Student: How does a binder grip a patch of beta strands where greasy methionine, valine and tyrosine side chains lie among arginines and a glutamate?

Tutor: It has to cover the nonpolar surface while leaving the charged and polar groups with partners or access to water. The structures and binding outcomes here are all predictions, with no measurements behind them.

Student: The target is a lipocalin-like domain-containing protein from Alphaproteobacteria: MRLAHRRICRRRVIRWPQWPNRKPRRKKMPDVAGTWRYITCTAHDGKGNKLPDPYSPLTEGRLYLSADGRMMSVLCDHAQDFAPGQARFYSSYCGRYSSDGGTLITKVYAASDPSRVGGEQVRGVRFEGERMVLSPPPAKMGDVMQHREIYWERLSSI

The starting binder is a 79-residue minibinder: SSSSLSPAERRRRYREAIEEAARLYEEKGPEAAREALKEAAGGDEIALFVYDFAFLLLELGVWPEFSSSVIDLFSFFEE

Here is the predicted structure of the unmutated complex.
């Protein structure tokens, strides 16, 4: 007897409102909507000391934030070789998001890690020029509180 | 209309487009695969994003390993 390893989100018929202007509800703030490419993720201990980067330098990723509040995110280690027994890092999830310009909140509907389904992801938002910087809540790693900053650049097209 | 397709039919269409691109990648190279995915998306922003990520997995040679996860994400966006 196999466990269903595919979790199907609750199915619904989705009715999309028709808008005469494609951006009638956009607020006057940096636009998080769009397609983003992962650049890097830095970490520190909240006391100004740098911690090792959480992801390998070969990490690739994409983030999609639609104008209607949907999102999808994927990160994957692009390394070609791994030690025996070491799995490739891969994380993907999707859901709905909202943002007030300083915070991005995501409700997770489906994920490669089943423990994330039904969860809520809260991230601080700031911009460094054209780069979007997302800051998850601090997390304990051993005796250190790890503070992460994930850097994203807007893609021009596929 | 593709909006009237069942979730299983939409998953099949996405998978078929990516599997065709995978064949083109092997036969004619990455540029042909990318163009096939762009055409399959038909200007749909969600499909373009999804196919862009699928293309990354084709480049890594790991699409078969993660295909179910990606297809399940696609199903959410079509509901």
């Amino acid at each position: 007897m196999r466990l269903a390893h595919r979790r199907i989100c609750r199915r619904r018929v989705i009715r999309w409102p028709q808008w005469p202007n494609r951006k009638p509800r956009r607020k006057k703030m940096p636009d998080v909507a769009g397609t983003w490419r992962y650049i890097t993720c830095t970490a520190h201990d909240g006391k100004g000391n740098k911690l090792p980067d959480p992801y390998s330098p070969l990490t690739e990723g994409r983030l999609y934030l639609s104008a209607d509040g949907r999102m999808m995110s994927v990160l994957c280690d692009h390394a070609q070789d791994f030690a025996p027994g070491q799995a490739r890092f891969y994380s993907s999830y999707c859901g709905r998001y909202s943002s007030d310009g300083g915070t991005l909140i995501t409700k997770v509907y489906a994920a490669s890690d089943p423990s994330r389904v039904g969860g809520e992801q809260v991230r601080g938002v700031r911009f460094e020029g054209e780069r979007m910087v997302l800051s998850p809540p601090p997390a304990k790693m051993g005796d250190v509180m790890q503070h992460r900053e994930i850097y994203w650049e807007r893609l021009s097209s596929i | 209309s593709s909006s009237s397709l069942s979730p299983a039919e939409r998953r099949r269409r996405y998978r078929e487009a990516i599997e065709e691109a995978a064949r083109l990648y092997e036969e004619k190279g990455p540029e042909a695969a990318r163009e096939a995915l762009k055409e399959a998306a038909g200007g749909d922003e969600i499909a373009l994003f999804v196919y862009d990520f699928a293309f990354l997995l084709l480049e890594l040679g790991v699409w078969p390993e993660f295909s179910s996860s990606v297809i399940d994400l696609f199903s959410f966006f079509e509901e």

Its third and fourth helices face the target, and every mutation is in the binder. The first variant changes glutamate 39 to arginine, leucine 58 to tyrosine and phenylalanine 66 to tyrosine. Only Phe66 has steady contacts, with target Arg88 and Tyr90. Is the variant predicted to gain or lose affinity?

Tutor: It gains predicted affinity and becomes the running best. Tyr66 keeps the same neighbors, while Arg39 and Tyr58 stay clear of the target. The binder shifts, and its Glu65 forms a salt bridge with target Arg88. That may help, but no single mutation can take the credit.

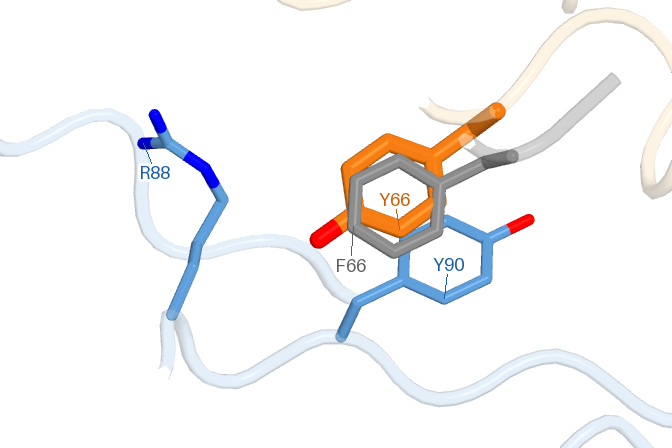
Phenylalanine 66 to tyrosine beside target Arg88 and Tyr90, with the old side chain gray, the new one orange and target residues blue. Here and below, any dashes link polar atoms that lie close in one sampled model; the description keeps to bonds found in a majority of the models.

Student: Phe74, in helix 4, rests on target Met72. Is phenylalanine 74 to alanine expected to be enhancing, neutral or detrimental?

Tutor: About neutral, so the running best stands. Ala74 only grazes Met72, but the pose adjusts and binder Phe49 and Phe77 pick up contacts, which may compensate.

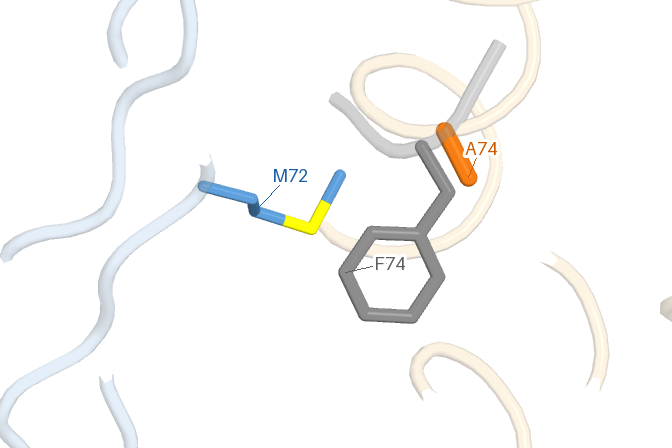
Phenylalanine 74 to alanine near target Met72, with the old binder laid onto the new pose.

Student: Tyr66 lies against target Arg88 and Tyr90, while in the final loop Phe76 meets target Tyr109 and Phe77 meets Arg70 and Met72. How does predicted binding shift, if at all, with tyrosine 66 to glutamate, phenylalanine 76 to tryptophan and phenylalanine 77 to tyrosine?

Tutor: It shifts sharply downward, and no reliable pose emerges. Losing one ring while enlarging two others could spoil the fit, but there are no contacts to tell us.

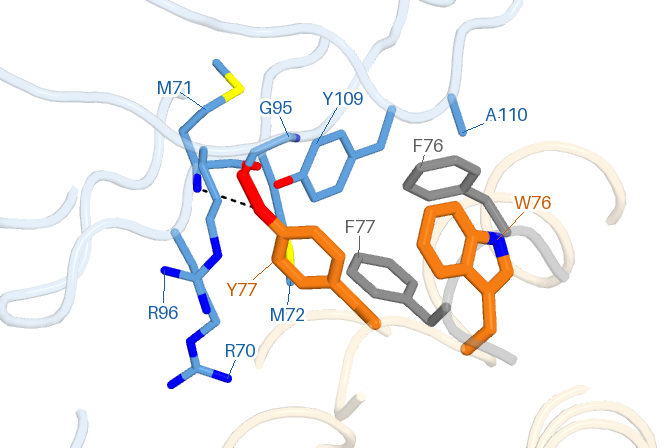
Phenylalanine 77 to tyrosine and phenylalanine 76 to tryptophan, with target Arg70, Met72 and Tyr109 among the surrounding residues.

Student: Leu60, in helix 3, touches target Glu60 and His78. Does leucine 60 to serine gain or lose affinity compared with the running best?

Tutor: It is predicted to gain, and the mutation is carried forward. Ser60 hydrogen-bonds to His78 and makes a backbone hydrogen bond with target Gln80. This polar edge plausibly welcomes a hydroxyl, although the whole binder also resettles.

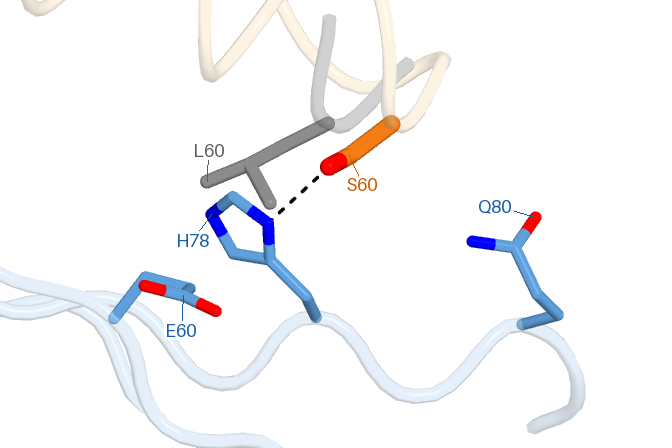
Leucine 60 to serine among target Glu60, His78 and Gln80.

Student: One turn away, Leu56 now leans on target Glu60 and His78. How would you classify the computed effect of leucine 56 to alanine?

Tutor: Detrimental, so Leu56 stays. Ala56 only brushes target Arg62 and His78. Binder Leu57 reaches His78, but a methyl group at 56 probably leaves too much of this surface uncovered.

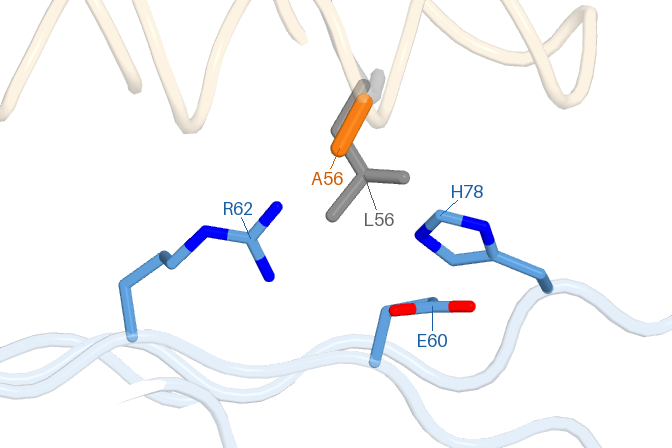
Leucine 56 to alanine near target Glu60, Arg62 and His78.

Student: Phe49, in helix 3, spreads over target Thr35, Arg62, Leu63, Tyr64 and Met72. Can you tell me how binding shifts with phenylalanine 49 to asparagine?

Tutor: It shifts upward in the prediction, giving a new running best. Asn49 hydrogen-bonds to Thr35 and still touches Tyr64 and Met72. Binder Val50 and Phe53 now reach Met72 as well. The smaller amide seems to satisfy a target hydroxyl while letting its neighbors settle onto the nonpolar surface.

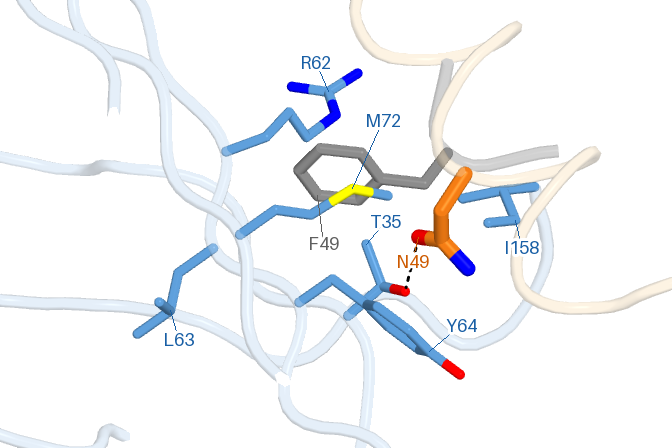
Phenylalanine 49 to asparagine, with target Thr35, Arg62, Tyr64 and Met72 nearby.

Student: Next come leucine 56 to asparagine and serine 60 to leucine. Leu56 contacts target Glu60, Gly61, Arg62 and His78, and Ser60 bonds to His78 and Gln80. Is affinity expected to rise or fall?

Tutor: It is expected to rise, and both mutations are kept. Asn56 lies against Arg62, Leu60 returns to Glu60 and His78, and binder Phe74 reaches target Val74 as the pose moves. Serine beats leucine at 60 in the earlier setting, so the preference there may depend on its neighbors. Perhaps one leucine at 56 or 60 is enough to cover this edge.

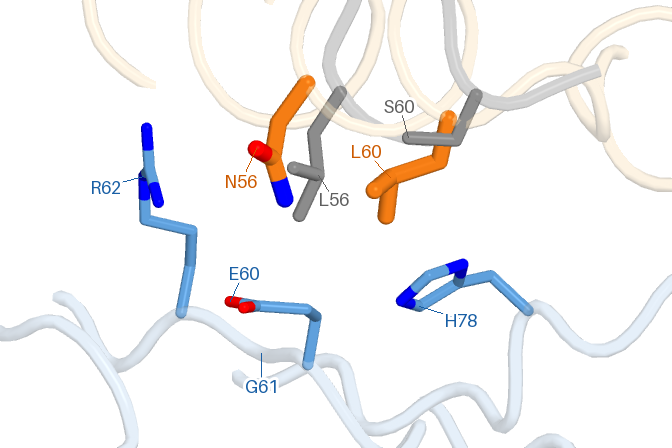
Leucine 56 to asparagine and serine 60 to leucine beside target Glu60, Gly61, Arg62 and His78.

Student: Arg34, in helix 2, sits near the like charge of target Arg62, and Val62, in helix 4, nestles against target His78 and Arg88. Are arginine 34 to lysine and valine 62 to glycine together enhancing, neutral or detrimental?

Tutor: Strongly detrimental by prediction, with no dependable placement of the binder. Lysine keeps the positive charge, while glycine removes a packing side chain and tends to loosen helices. That makes glycine the likelier culprit, though neither is tested alone.

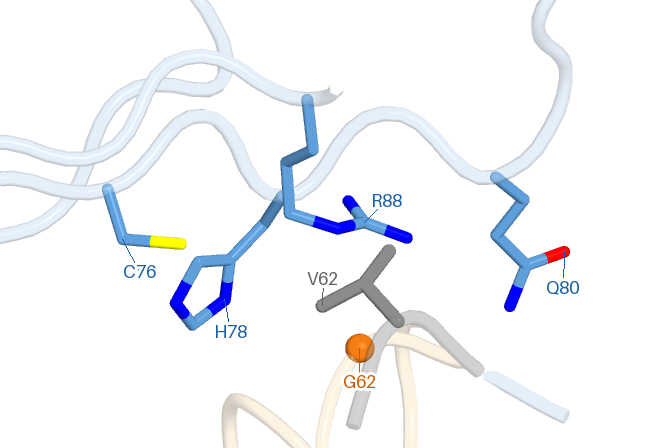
Valine 62 to glycine near target Cys76, His78, Gln80 and Arg88.

Student: What shift comes with isoleucine 46 to serine, phenylalanine 53 to histidine and valine 62 to isoleucine? Ile46, in helix 3, touches target Tyr64 and Arg70. Phe53 spans target Arg62 to Tyr64 and Met72 to Val74, and Val62 meets His78 and Arg88.

Tutor: Predicted binding drops a long way. Ser46 makes no lasting contact, His53 keeps only target Arg62 and Val74, and Ile62 keeps only Arg88. Binder Glu45 also loses its hydrogen bond to target Tyr64. Thinner nonpolar coverage is a reasonable explanation, but this variant cannot apportion the blame.

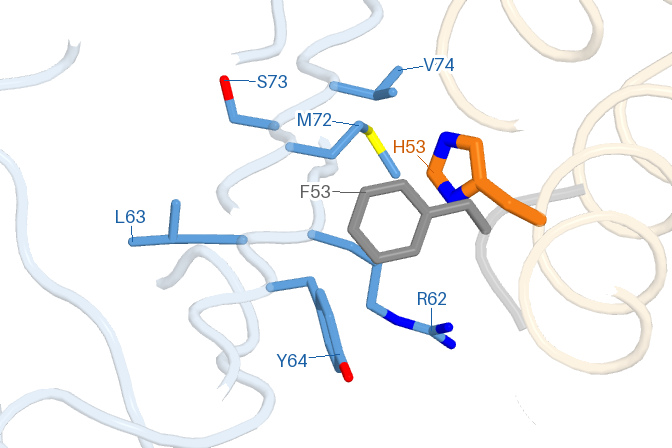
Phenylalanine 53 to histidine over target Arg62 to Tyr64 and Met72 to Val74.

Student: Take isoleucine 46 to glutamine, leucine 60 to threonine and phenylalanine 74 to leucine. Ile46 covers target Tyr64 and Arg70, Leu60 covers Glu60 and His78, and Phe74 now covers Met72, Val74 and Cys94. Does this variant gain or lose?

Tutor: It loses a great deal of predicted affinity. Gln46 skims target Asp68 and Arg70, Thr60 makes a backbone hydrogen bond with His78, and Leu74 holds only Met72. That hydrogen bond apparently cannot make up for the packing lost across the interface.

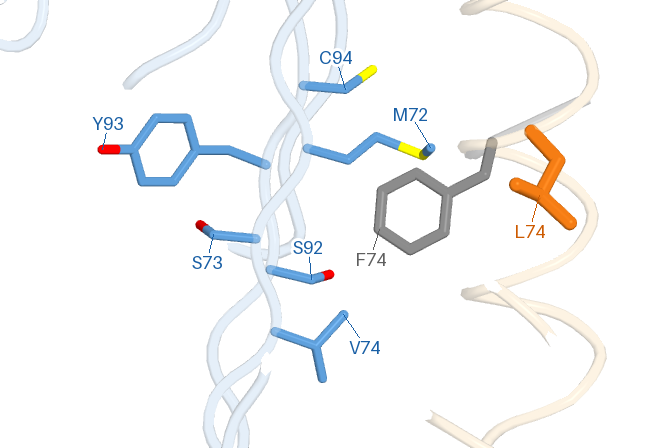
Phenylalanine 74 to leucine, with target Met72, Val74 and Cys94 among the residues drawn.

Student: Glu78, in the final loop, forms a salt bridge with target Arg96, and Phe74 has those same contacts. How would you classify phenylalanine 74 to leucine with glutamate 78 to serine?

Tutor: Very detrimental, as computed. Leu74 again touches only Met72, and Ser78 gives up the salt bridge for a glancing contact with target Arg70. Either could matter. Alanine is tolerated at 74 earlier, when the ring touches just Met72, so any need for phenylalanine would belong to the newer pose.

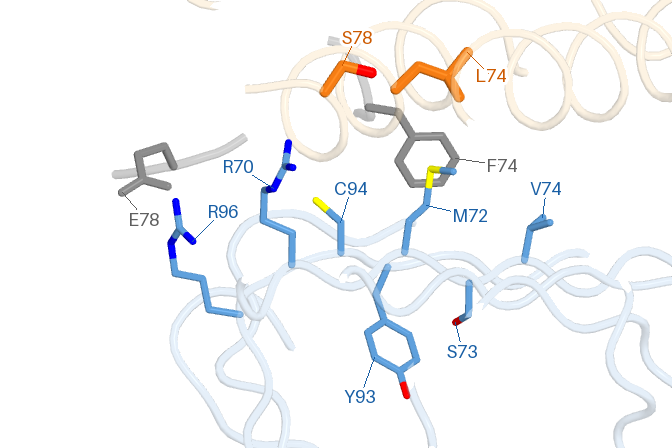
Phenylalanine 74 to leucine and glutamate 78 to serine, with target Met72, Val74, Cys94 and Arg96 nearby.

Student: Asn56 rests on target Arg62, Phe74 on Met72, Val74 and Cys94, and Phe77 on Arg70, Met71, Met72 and Cys94. Which way does binding move with asparagine 56 to glutamate, phenylalanine 74 to leucine and phenylalanine 77 to methionine?

Tutor: Steeply downward in the prediction. Glu56 gains a salt bridge with Arg62, and Met77 swaps Cys94 for target Tyr64, but Leu74 has no stable contact. Every variant with Leu74 fares badly, which suggests the ring matters here, although it is always accompanied by other mutations.

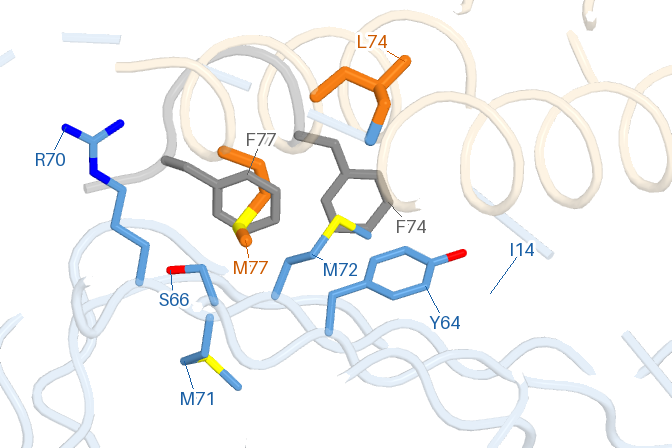
Phenylalanine 77 to methionine and phenylalanine 74 to leucine near target Tyr64, Arg70, Met71 and Met72, with the old binder laid onto the new pose.

Student: Asp44, in a loop, has no steady target contact, while Ser69, in helix 4, hydrogen-bonds to target Tyr90 and Ser92. Is affinity gained or lost with aspartate 44 to asparagine and serine 69 to alanine?

Tutor: Much of the predicted affinity is lost. Asn44 stays away from the target, and Ala69 scarcely reaches Ser92. The missing hydrogen bonds look like the cause, but this pair cannot establish that.

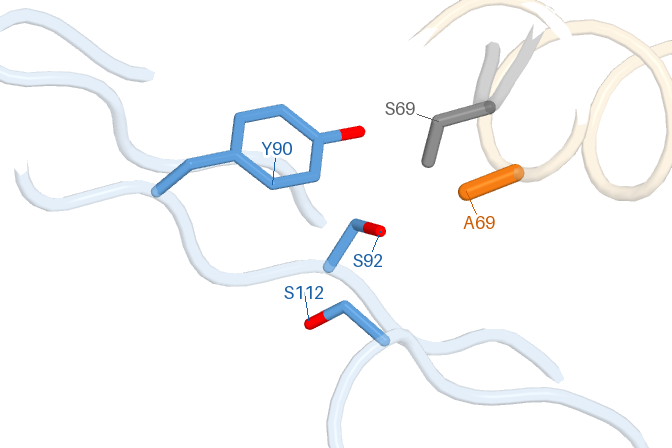
Serine 69 to alanine near target Tyr90, Ser92 and Ser112.

Student: And serine 69 to alanine alone, at that same spot by Tyr90 and Ser92: enhancing, neutral or detrimental?

Tutor: Heavily detrimental in the model, so the mutation at 44 is not needed for a large loss. Ala69 touches Tyr90, but its side chain cannot hydrogen-bond. The pose moves, and binder Glu78 parts from target Arg96. The serine hydroxyl probably holds helix 4 in register.

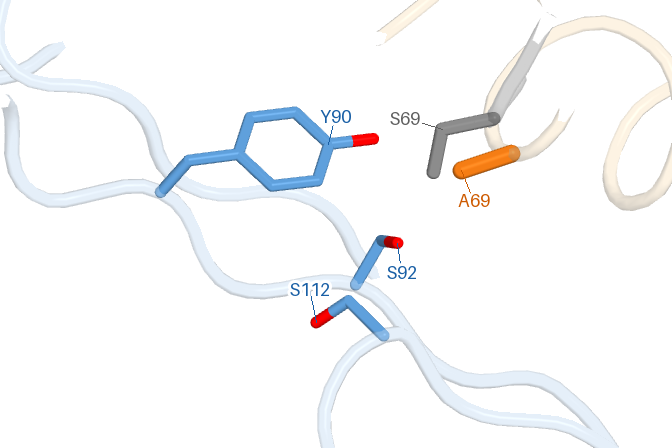
Serine 69 to alanine as a single mutation, beside target Tyr90, Ser92 and Ser112.

Student: How does binding respond to isoleucine 46 to serine by itself, where Ile46 packs against target Tyr64 and Arg70?

Tutor: It is predicted to fall markedly. Ser46 still touches Tyr64 but loses Arg70, and neighboring Glu45 lets go of Tyr64. Isoleucine's nonpolar bulk likely braces this end of helix 3, consistent with the poor variant containing glutamine there.

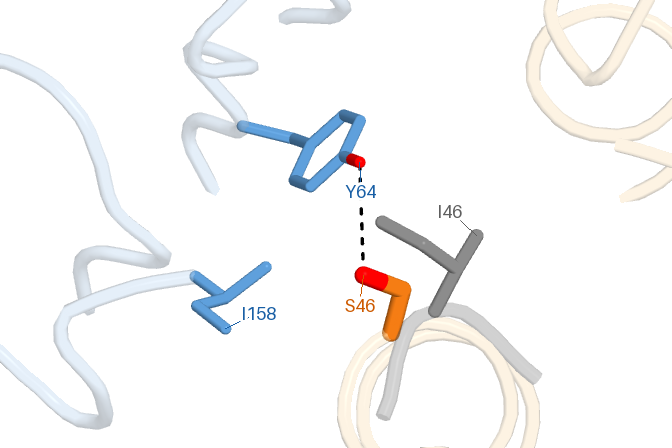
Isoleucine 46 to serine near target Tyr64 and Ile158, with the old binder laid onto the new pose.

Student: Consider phenylalanine 53 to leucine, leucine 60 to phenylalanine and leucine 73 to alanine. Phe53 bridges the strands bearing target Arg62 and Met72, Leu60 meets target Glu60 and His78, and Leu73, in helix 4, meets target Ser92, Ala110 and Ala111. Gain or loss?

Tutor: A large predicted loss, with no trustworthy pose to inspect. Shrinking two packing residues while enlarging one at the edge may ruin the shape match, but their effects cannot be separated.

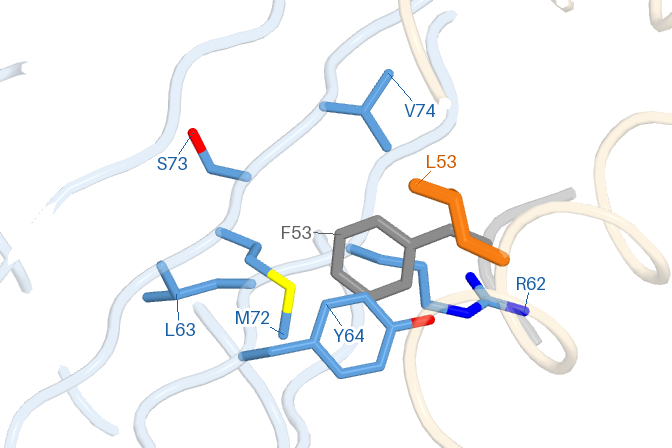
Phenylalanine 53 to leucine by target Arg62 to Tyr64 and Met72 to Val74.

Student: How would you classify phenylalanine 53 to histidine alone, given that Phe53 lies across those same strands?

Tutor: Severely detrimental to predicted binding. His53 retains only target Val74, and the binder shifts, breaking the bond between its Glu45 and target Tyr64. A smaller, more polar ring seems unable to cover this largely nonpolar center.

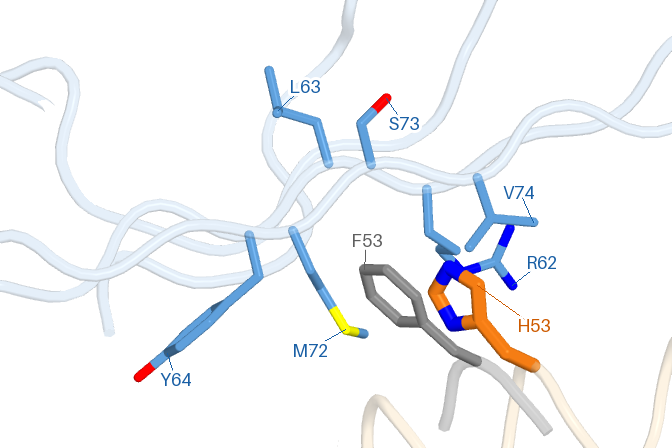
Phenylalanine 53 to histidine as a single mutation, facing target Arg62 to Tyr64 and Met72 to Val74.

Student: Which design comes out best overall?

Tutor: The one reached with leucine 56 to asparagine and serine 60 to leucine. It carries Arg39, Asn49, Asn56, Tyr58 and Tyr66, with Leu60 restored. It is predicted to bind far better than the start, with a confidently modelled interface.

Its sequence is: SSSSLSPAERRRRYREAIEEAARLYEEKGPEAAREALKRAAGGDEIALNVYDFAFNLYELGVWPEYSSSVIDLFSFFEE

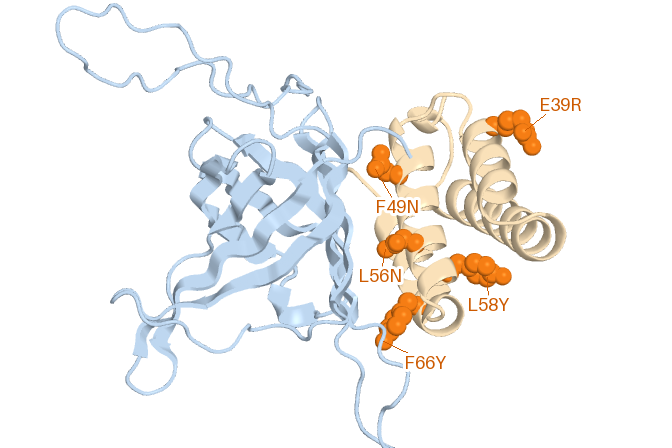
The final complex, with the target pale blue, the binder pale orange and the side chains that differ from the start as orange spheres.

Student: What does this target want from a binder?

Tutor: The predictions favor a nonpolar core with well-placed polar partners around it. Single mutations support phenylalanine at 53 over target Met72 and Val74, isoleucine at 46 against Tyr64 and Arg70, serine at 69 bonding to Tyr90 and Ser92, and asparagine at 49 bonding to Thr35.

With less direct support, they favor rings at binder positions 66, 74 and 77, packing from Val62 and Leu73, and Asn56 paired with Leu60. Acidic side chains at binder positions 52, 65 and 78 meet target Arg62, Arg88 and Arg96, respectively.

They argue against small polar replacements at 46 or 53, removing the hydroxyl at 69, alanine at 56 alongside Ser60, and counting on a new salt bridge to repay lost packing.